The target is a RelE/ParE family toxin of a type II toxin-antitoxin system from an Anaerolineae bacterium, possibly a single domain of it: MAGYKVVLSKRASKGLARLSPAARRTAEQVIETYLTTTPLTPIPGKTKRLRGKLAYLMQYDLSYGDRLWYWVDQAEHKVYIEYIGPHP

The starting binder was a nanobody: EVQLVESGGGLVQAGGSLRLSCAASGFTVSDGITYWYRQAPGKEREWVAAIYLDGDTDYADSVKGRFTISRDNSKNTVYLQMNSLKPEDTAVYYCNVLVLDRDGILRFYWGQGTQVTVSS

Predicted complex (target, then binder):
């Protein structure tokens, strides 16, 4: 089964570096499993669509205080991660 | 098979220099993002430096101006040049690479680490 190609923005790559070890482990799992396989399937209590000018983004709650913002390009079979870290 | 092998650690006096190497095999190092982390005894692992796909670099405040991350594509190796070393820099240093595999899946690879000890 082909997986989604996950691409991090530079901003997200900087955010990933600064996560605690526990939050980093969660982010790796989310990327390798959820975002790579079924990124369009909402997870109650974990994922939500952002509002306003950011409505093109989904949020995944990584841990208390940290989140991952992404959008899915179905035509290209890609997931773009735009931000990782605390509430900006 | 993907491997990352850190080397270049050792014992050095305060004020000295070391160059750490992260030699990659099984993928092209410039196709990924490389981070250096360190972990001192009794402390959580902390980020030290990064080199991004475009070659831009970034550093933790505690090492800015003293450490330089670089990439040598001919040797498929990332370096961490550490100057003006302090006892506080004593830690095991790990390299970490994020790279797309040949199926286009983002993978995370970690080295085994290399010990750096800075004496007073």

The site comprised a helical surface of the target, including K10, K14, L16, R18, R24, E28, I31 and E32, and the neighbouring strand and loop residues from A2 to L8. The binder's CDR2 lay near K10, its CDR3 reached from R24 across to G3, and CDR1 and the framework met the region around A17 and P21. Residues are numbered sequentially along each chain, not by an antibody scheme. All structures and changes in binding described here came from computation, not experiment. Each trial was compared with the reference, the best design up to that point.

Trial 1 combined Y to K at position 52 with F to Y at position 108. Predicted affinity decreased sharply. In the reference, the binder's Y52 lay against target K10, S13 and K14, and its F108 against E28, I31 and E32. The variant could not be placed reliably. A lysine among lysines or a hydroxyl in a snug site might have been responsible, but this trial could not separate them.

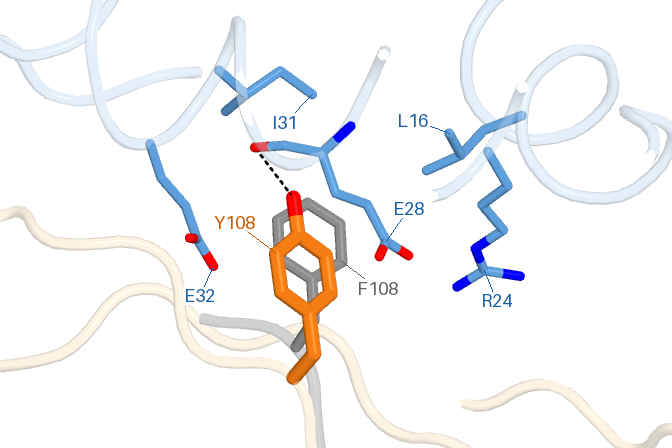
F to Y at position 108 near target E28, I31 and E32, with the old side chain gray, the new one orange and target residues blue. Dashes in these pictures mark polar contacts in a single prediction; the discussion ignores those that don't recur across predictions.

Trial 2 changed I to Y at position 105, in CDR3, and the modelled interface improved. Isoleucine had touched target G3 and T36. Tyrosine kept both, reached K5 and hydrogen-bonded to the G3 backbone. Glycine leaves its backbone accessible, which probably suited a long ring with a polar tip. This design became the reference.

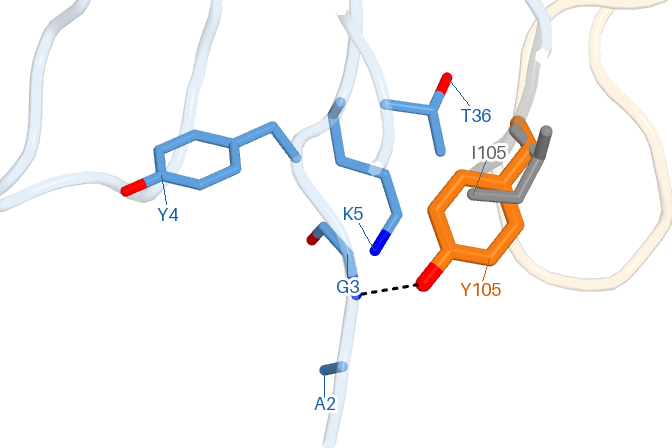
I to Y at position 105, with target G3, K5 and T36.

Trial 3, L to A at position 100, increased predicted affinity and was carried forward. Neither side chain made a persistent contact with the target. Elsewhere, binder Y35 gained target L16, L98 gained L8, and D58 formed a salt bridge with R18. The smaller residue may have let CDR3 settle differently, although its own contacts offered no explanation.

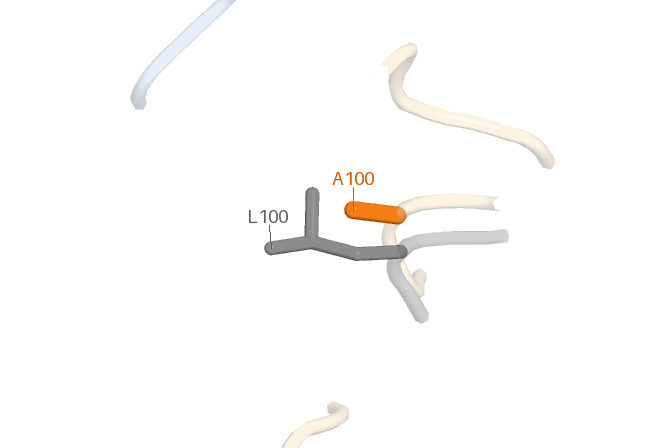
L to A at position 100, with no target residue close enough to draw.

In trial 4, D to N at position 56 decreased predicted affinity. The aspartate had rested against target K10 and formed a salt bridge with it, whereas asparagine only grazed it. Binder Y35 also lost target L16. Since the two side chains are similar in shape, the negative charge was probably what mattered.

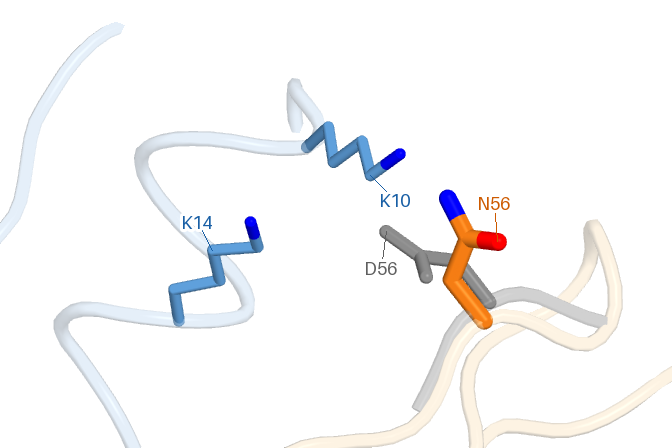
D to N at position 56, with target K10 and K14.

With Y to D at position 52, in trial 5, the modelled interface deteriorated. Aspartate formed a salt bridge with target K10 but gave up the ring's contacts with S13 and K14, and binder D56 no longer nestled against K10. Another acid at this lysine apparently could not replace a broad aromatic surface.

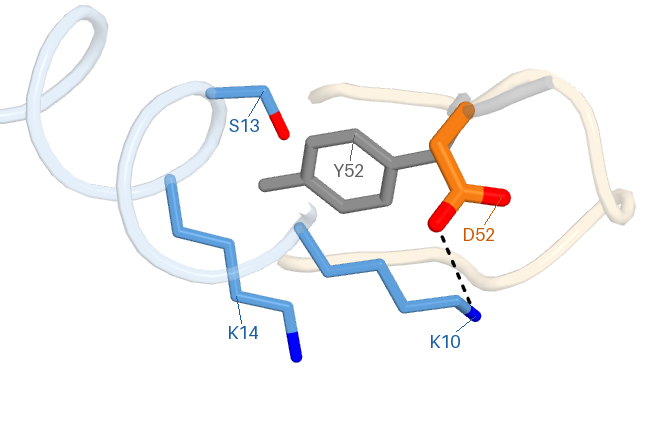
Y to D at position 52, with target K10, S13 and K14.

Trial 6 changed D to Q at position 58 and left predicted affinity essentially unchanged. A salt bridge with target R18 gave way to contact with K14, suggesting that this charge pair was dispensable. The reference was kept.

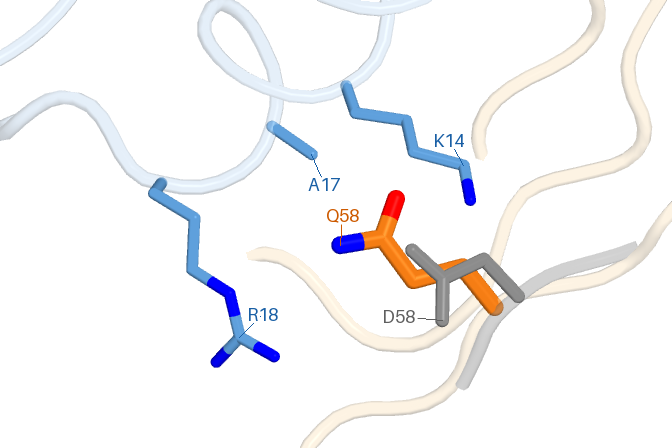
D to Q at position 58, with target K14 and R18.

Trial 7 paired L to W at position 98 with L to I at position 106, and the modelled interface deteriorated markedly. Tryptophan extended position 98 from target L8 to L16, R24 and I31, while position 106 kept V6 but lost I31. Binder Y37 lost its packing against target R24, and binder R107 its hydrogen bond and packing with E32. The large ring may have crowded its neighbours, though neither mutation was tested alone.

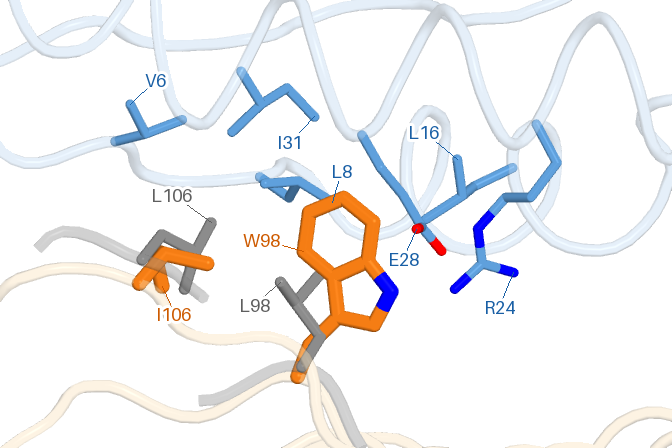
L to W at position 98 and L to I at position 106, with target V6, L8, L16, R24 and I31.

Trial 8, R to S at position 102, made no appreciable difference to the modelled interface. Neither residue engaged the target consistently, and the mutation was not kept.

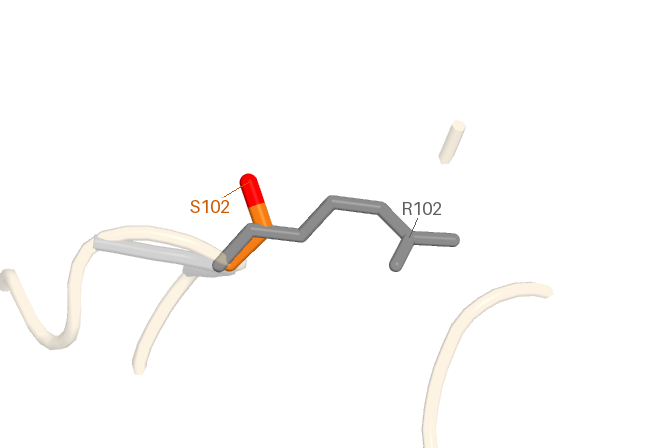
R to S at position 102, with no target residue near enough to show.

Trial 9 combined A to L at position 100 with Y to L at position 105. Predicted affinity decreased steeply. The restored L100 touched target K5, but L105 retained only G3 and T36, losing Y4, K5 and the backbone hydrogen bond. This agreed with trials 2 and 3, although each mutation's share was unknown.

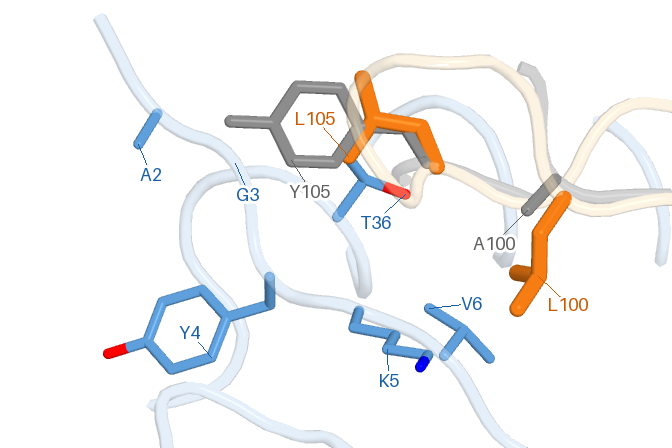
A to L at position 100 and Y to L at position 105, with target G3, Y4, K5 and T36.

Trial 10 introduced N to W at position 96 and L to V at position 98, and predicted affinity increased. Asparagine had hydrogen-bonded to target R24. Tryptophan instead lay against L16, R24 and E28, while the shorter V98 only brushed L8 and L16. Binder L106 gained target L8 and W110 gained R24, whereas Y37 lost R24 and Y35 lost L16. An indole can cover both leucine and the long arginine side chain, and valine may have made room for it. The pair entered the reference together.

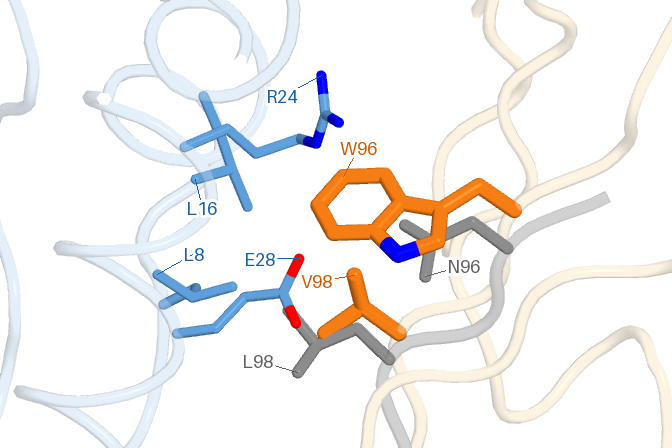
N to W at position 96 and L to V at position 98, with target L8, L16, R24 and E28.

In trial 11, W to Y at position 96 and L to I at position 106 left the modelled interface about as good as before. Tyrosine lost target L16 but stayed against R24 and E28, adding a hydrogen bond to E28. Isoleucine only skimmed V6, L8 and I31, where leucine had fitted closely. The changes may have offset each other, and the reference stood.

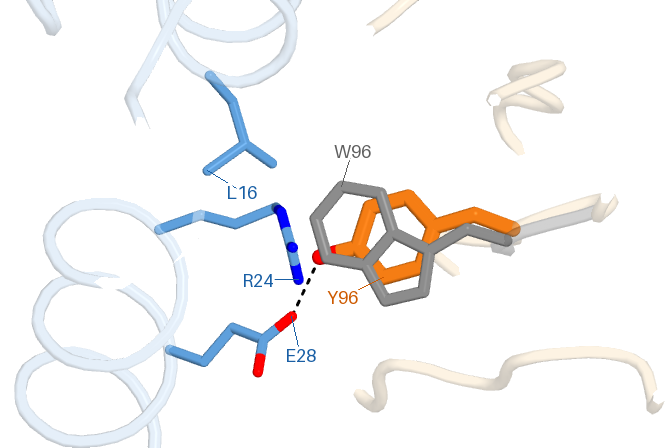
W to Y at position 96, with target L16, R24 and E28.

Trial 12 combined D to R at position 54 with D to N at position 58, and predicted affinity decreased greatly. No dependable binding arrangement emerged. Binder D54 had formed a salt bridge with target K10, while D58 now only grazed K14 and R18. Repulsion between the new arginine and K10 was a plausible but unisolated cause.

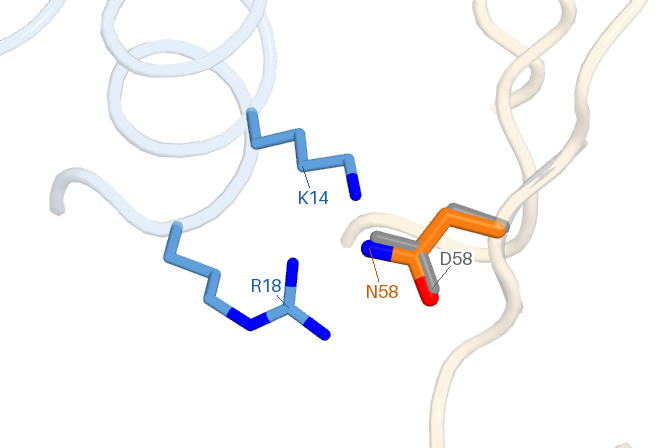
D to N at position 58, laid onto the earlier design's pose, with target K14 and R18.

Trial 13 made D to N at position 54 and R to W at position 107. The modelled interface deteriorated severely. N54 lost the salt bridge and scarcely met target K10, and W107 lost the arginine's faint contact with E32. Binder Y105 also lost target K5, although Y37 regained R24. The result again suggested a need for acid at position 54, without excluding harm from the tryptophan.

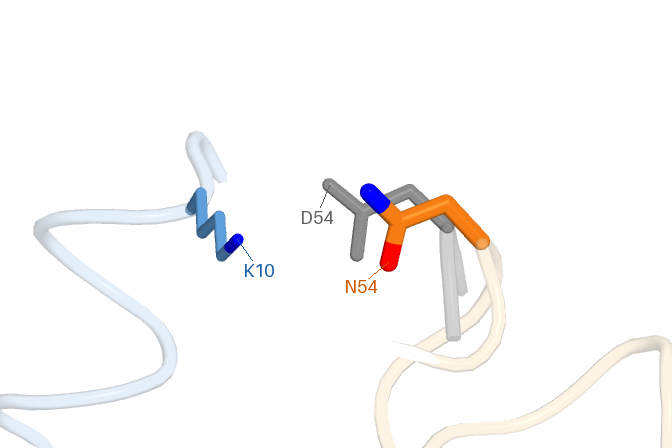
D to N at position 54, with target K10.

Predicted affinity held level in trial 14, D to G at position 103. Both residues had only marginal contact with target K5, so the acid seemed to contribute little. The reference was retained.

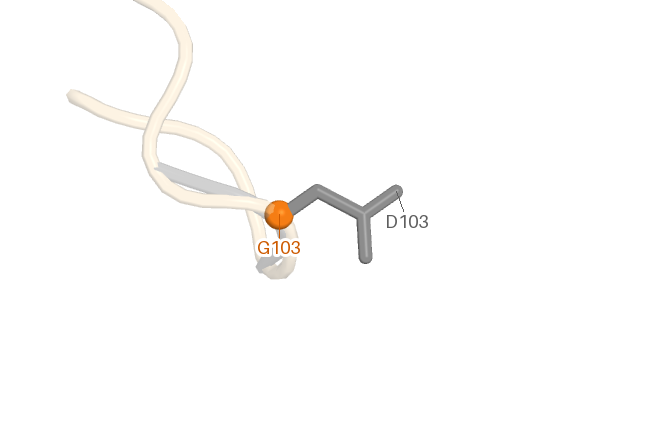
D to G at position 103, with no target residue within drawing range.

Trial 15 changed F to R at position 108, and the modelled interface deteriorated drastically. The variant had no reliable placement. Although target E28 and E32 might seem to invite a positive charge, phenylalanine had also covered I31, and probably relied on nonpolar contact with it and the glutamates' carbon chains.

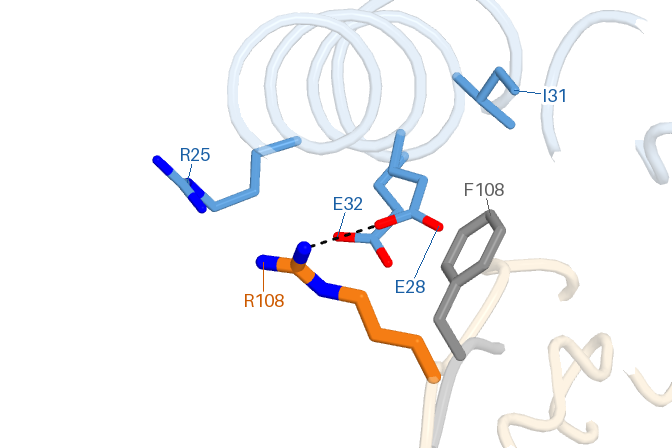
F to R at position 108, with target E28, I31 and E32.

Trial 16 made F to Y at position 108 alone. Predicted affinity decreased sharply, and again the binder could not be placed with confidence. The added hydroxyl may have lacked room or a partner where phenylalanine met target E28, I31 and E32. This mutation might therefore have accounted for trial 1, leaving the effect of lysine at position 52 unresolved.

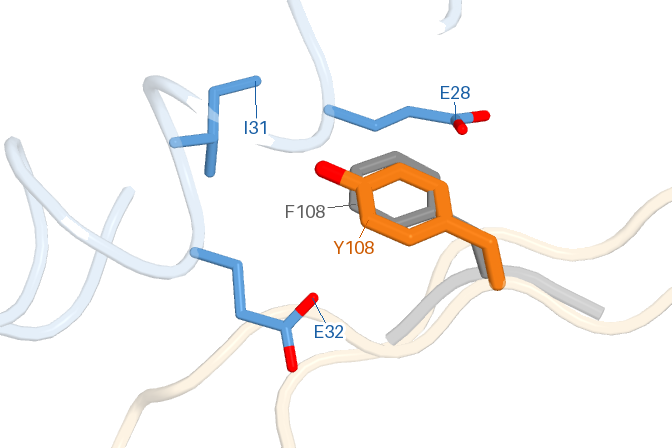
F to Y at position 108, with target E28, I31 and E32.

Trial 17 paired D to E at position 58 with L to F at position 106, and predicted affinity decreased substantially. Glutamate reached target K14 and formed a salt bridge with R18, while phenylalanine kept leucine's partners V6, L8 and I31. Binder Y105 lost target K5. The ring may have been too bulky, but the contacts did not explain so large a loss.

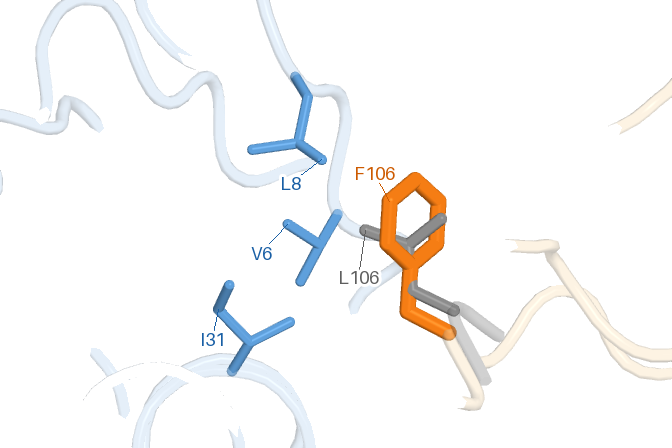
L to F at position 106, with target V6, L8 and I31.

Trial 18, Y to W at position 52, left the modelled interface comparable to the reference and was not adopted. Tryptophan covered target K10, S13 and K14 as tyrosine had. Binder D58 gained a salt bridge with K14, while D56 lost its packing against K10. Either ring appeared to suit this surface.

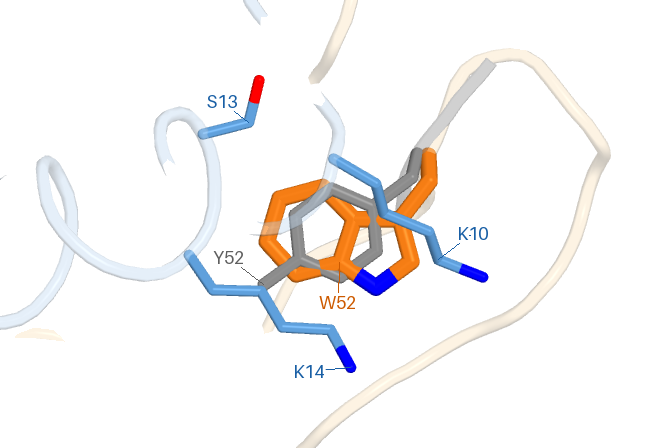
Y to W at position 52, with target K10, S13 and K14.

The best design was that of trial 10, carrying N to W at position 96, L to V at position 98, L to A at position 100 and I to Y at position 105. Its interface was modelled with confidence, and its predicted affinity was far above the starting design's: EVQLVESGGGLVQAGGSLRLSCAASGFTVSDGITYWYRQAPGKEREWVAAIYLDGDTDYADSVKGRFTISRDNSKNTVYLQMNSLKPEDTAVYYCWVVVADRDGYLRFYWGQGTQVTVSS

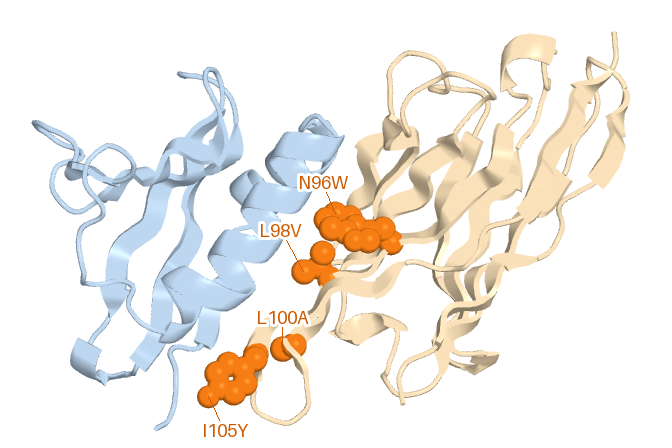
The final complex, with the target pale blue, the binder pale orange and the side chains that differ from the start as orange spheres.

The predictions favored acids facing target K10, at binder position 56 and probably 54, with tyrosine or tryptophan at 52 across K10, S13 and K14. In CDR3 they favored an aromatic residue at 96 against target R24 and E28, accompanied by valine at 98, and alanine over leucine at 100. Tyrosine at 105 suited the target's G3 backbone, leucine at 106 fitted V6, L8 and I31, and phenylalanine at 108 covered E28, I31 and E32. Binder Y35, E44, W47 and W110 completed the interface but were never varied, while positions 58, 102 and 103 tolerated the single mutations tried. The predictions argued against tyrosine or arginine at 108, aspartate at 52 and removing negative charge near K10. Less certainly, since they were tested only alongside other mutations, large rings at 98 and 106 were also disfavored.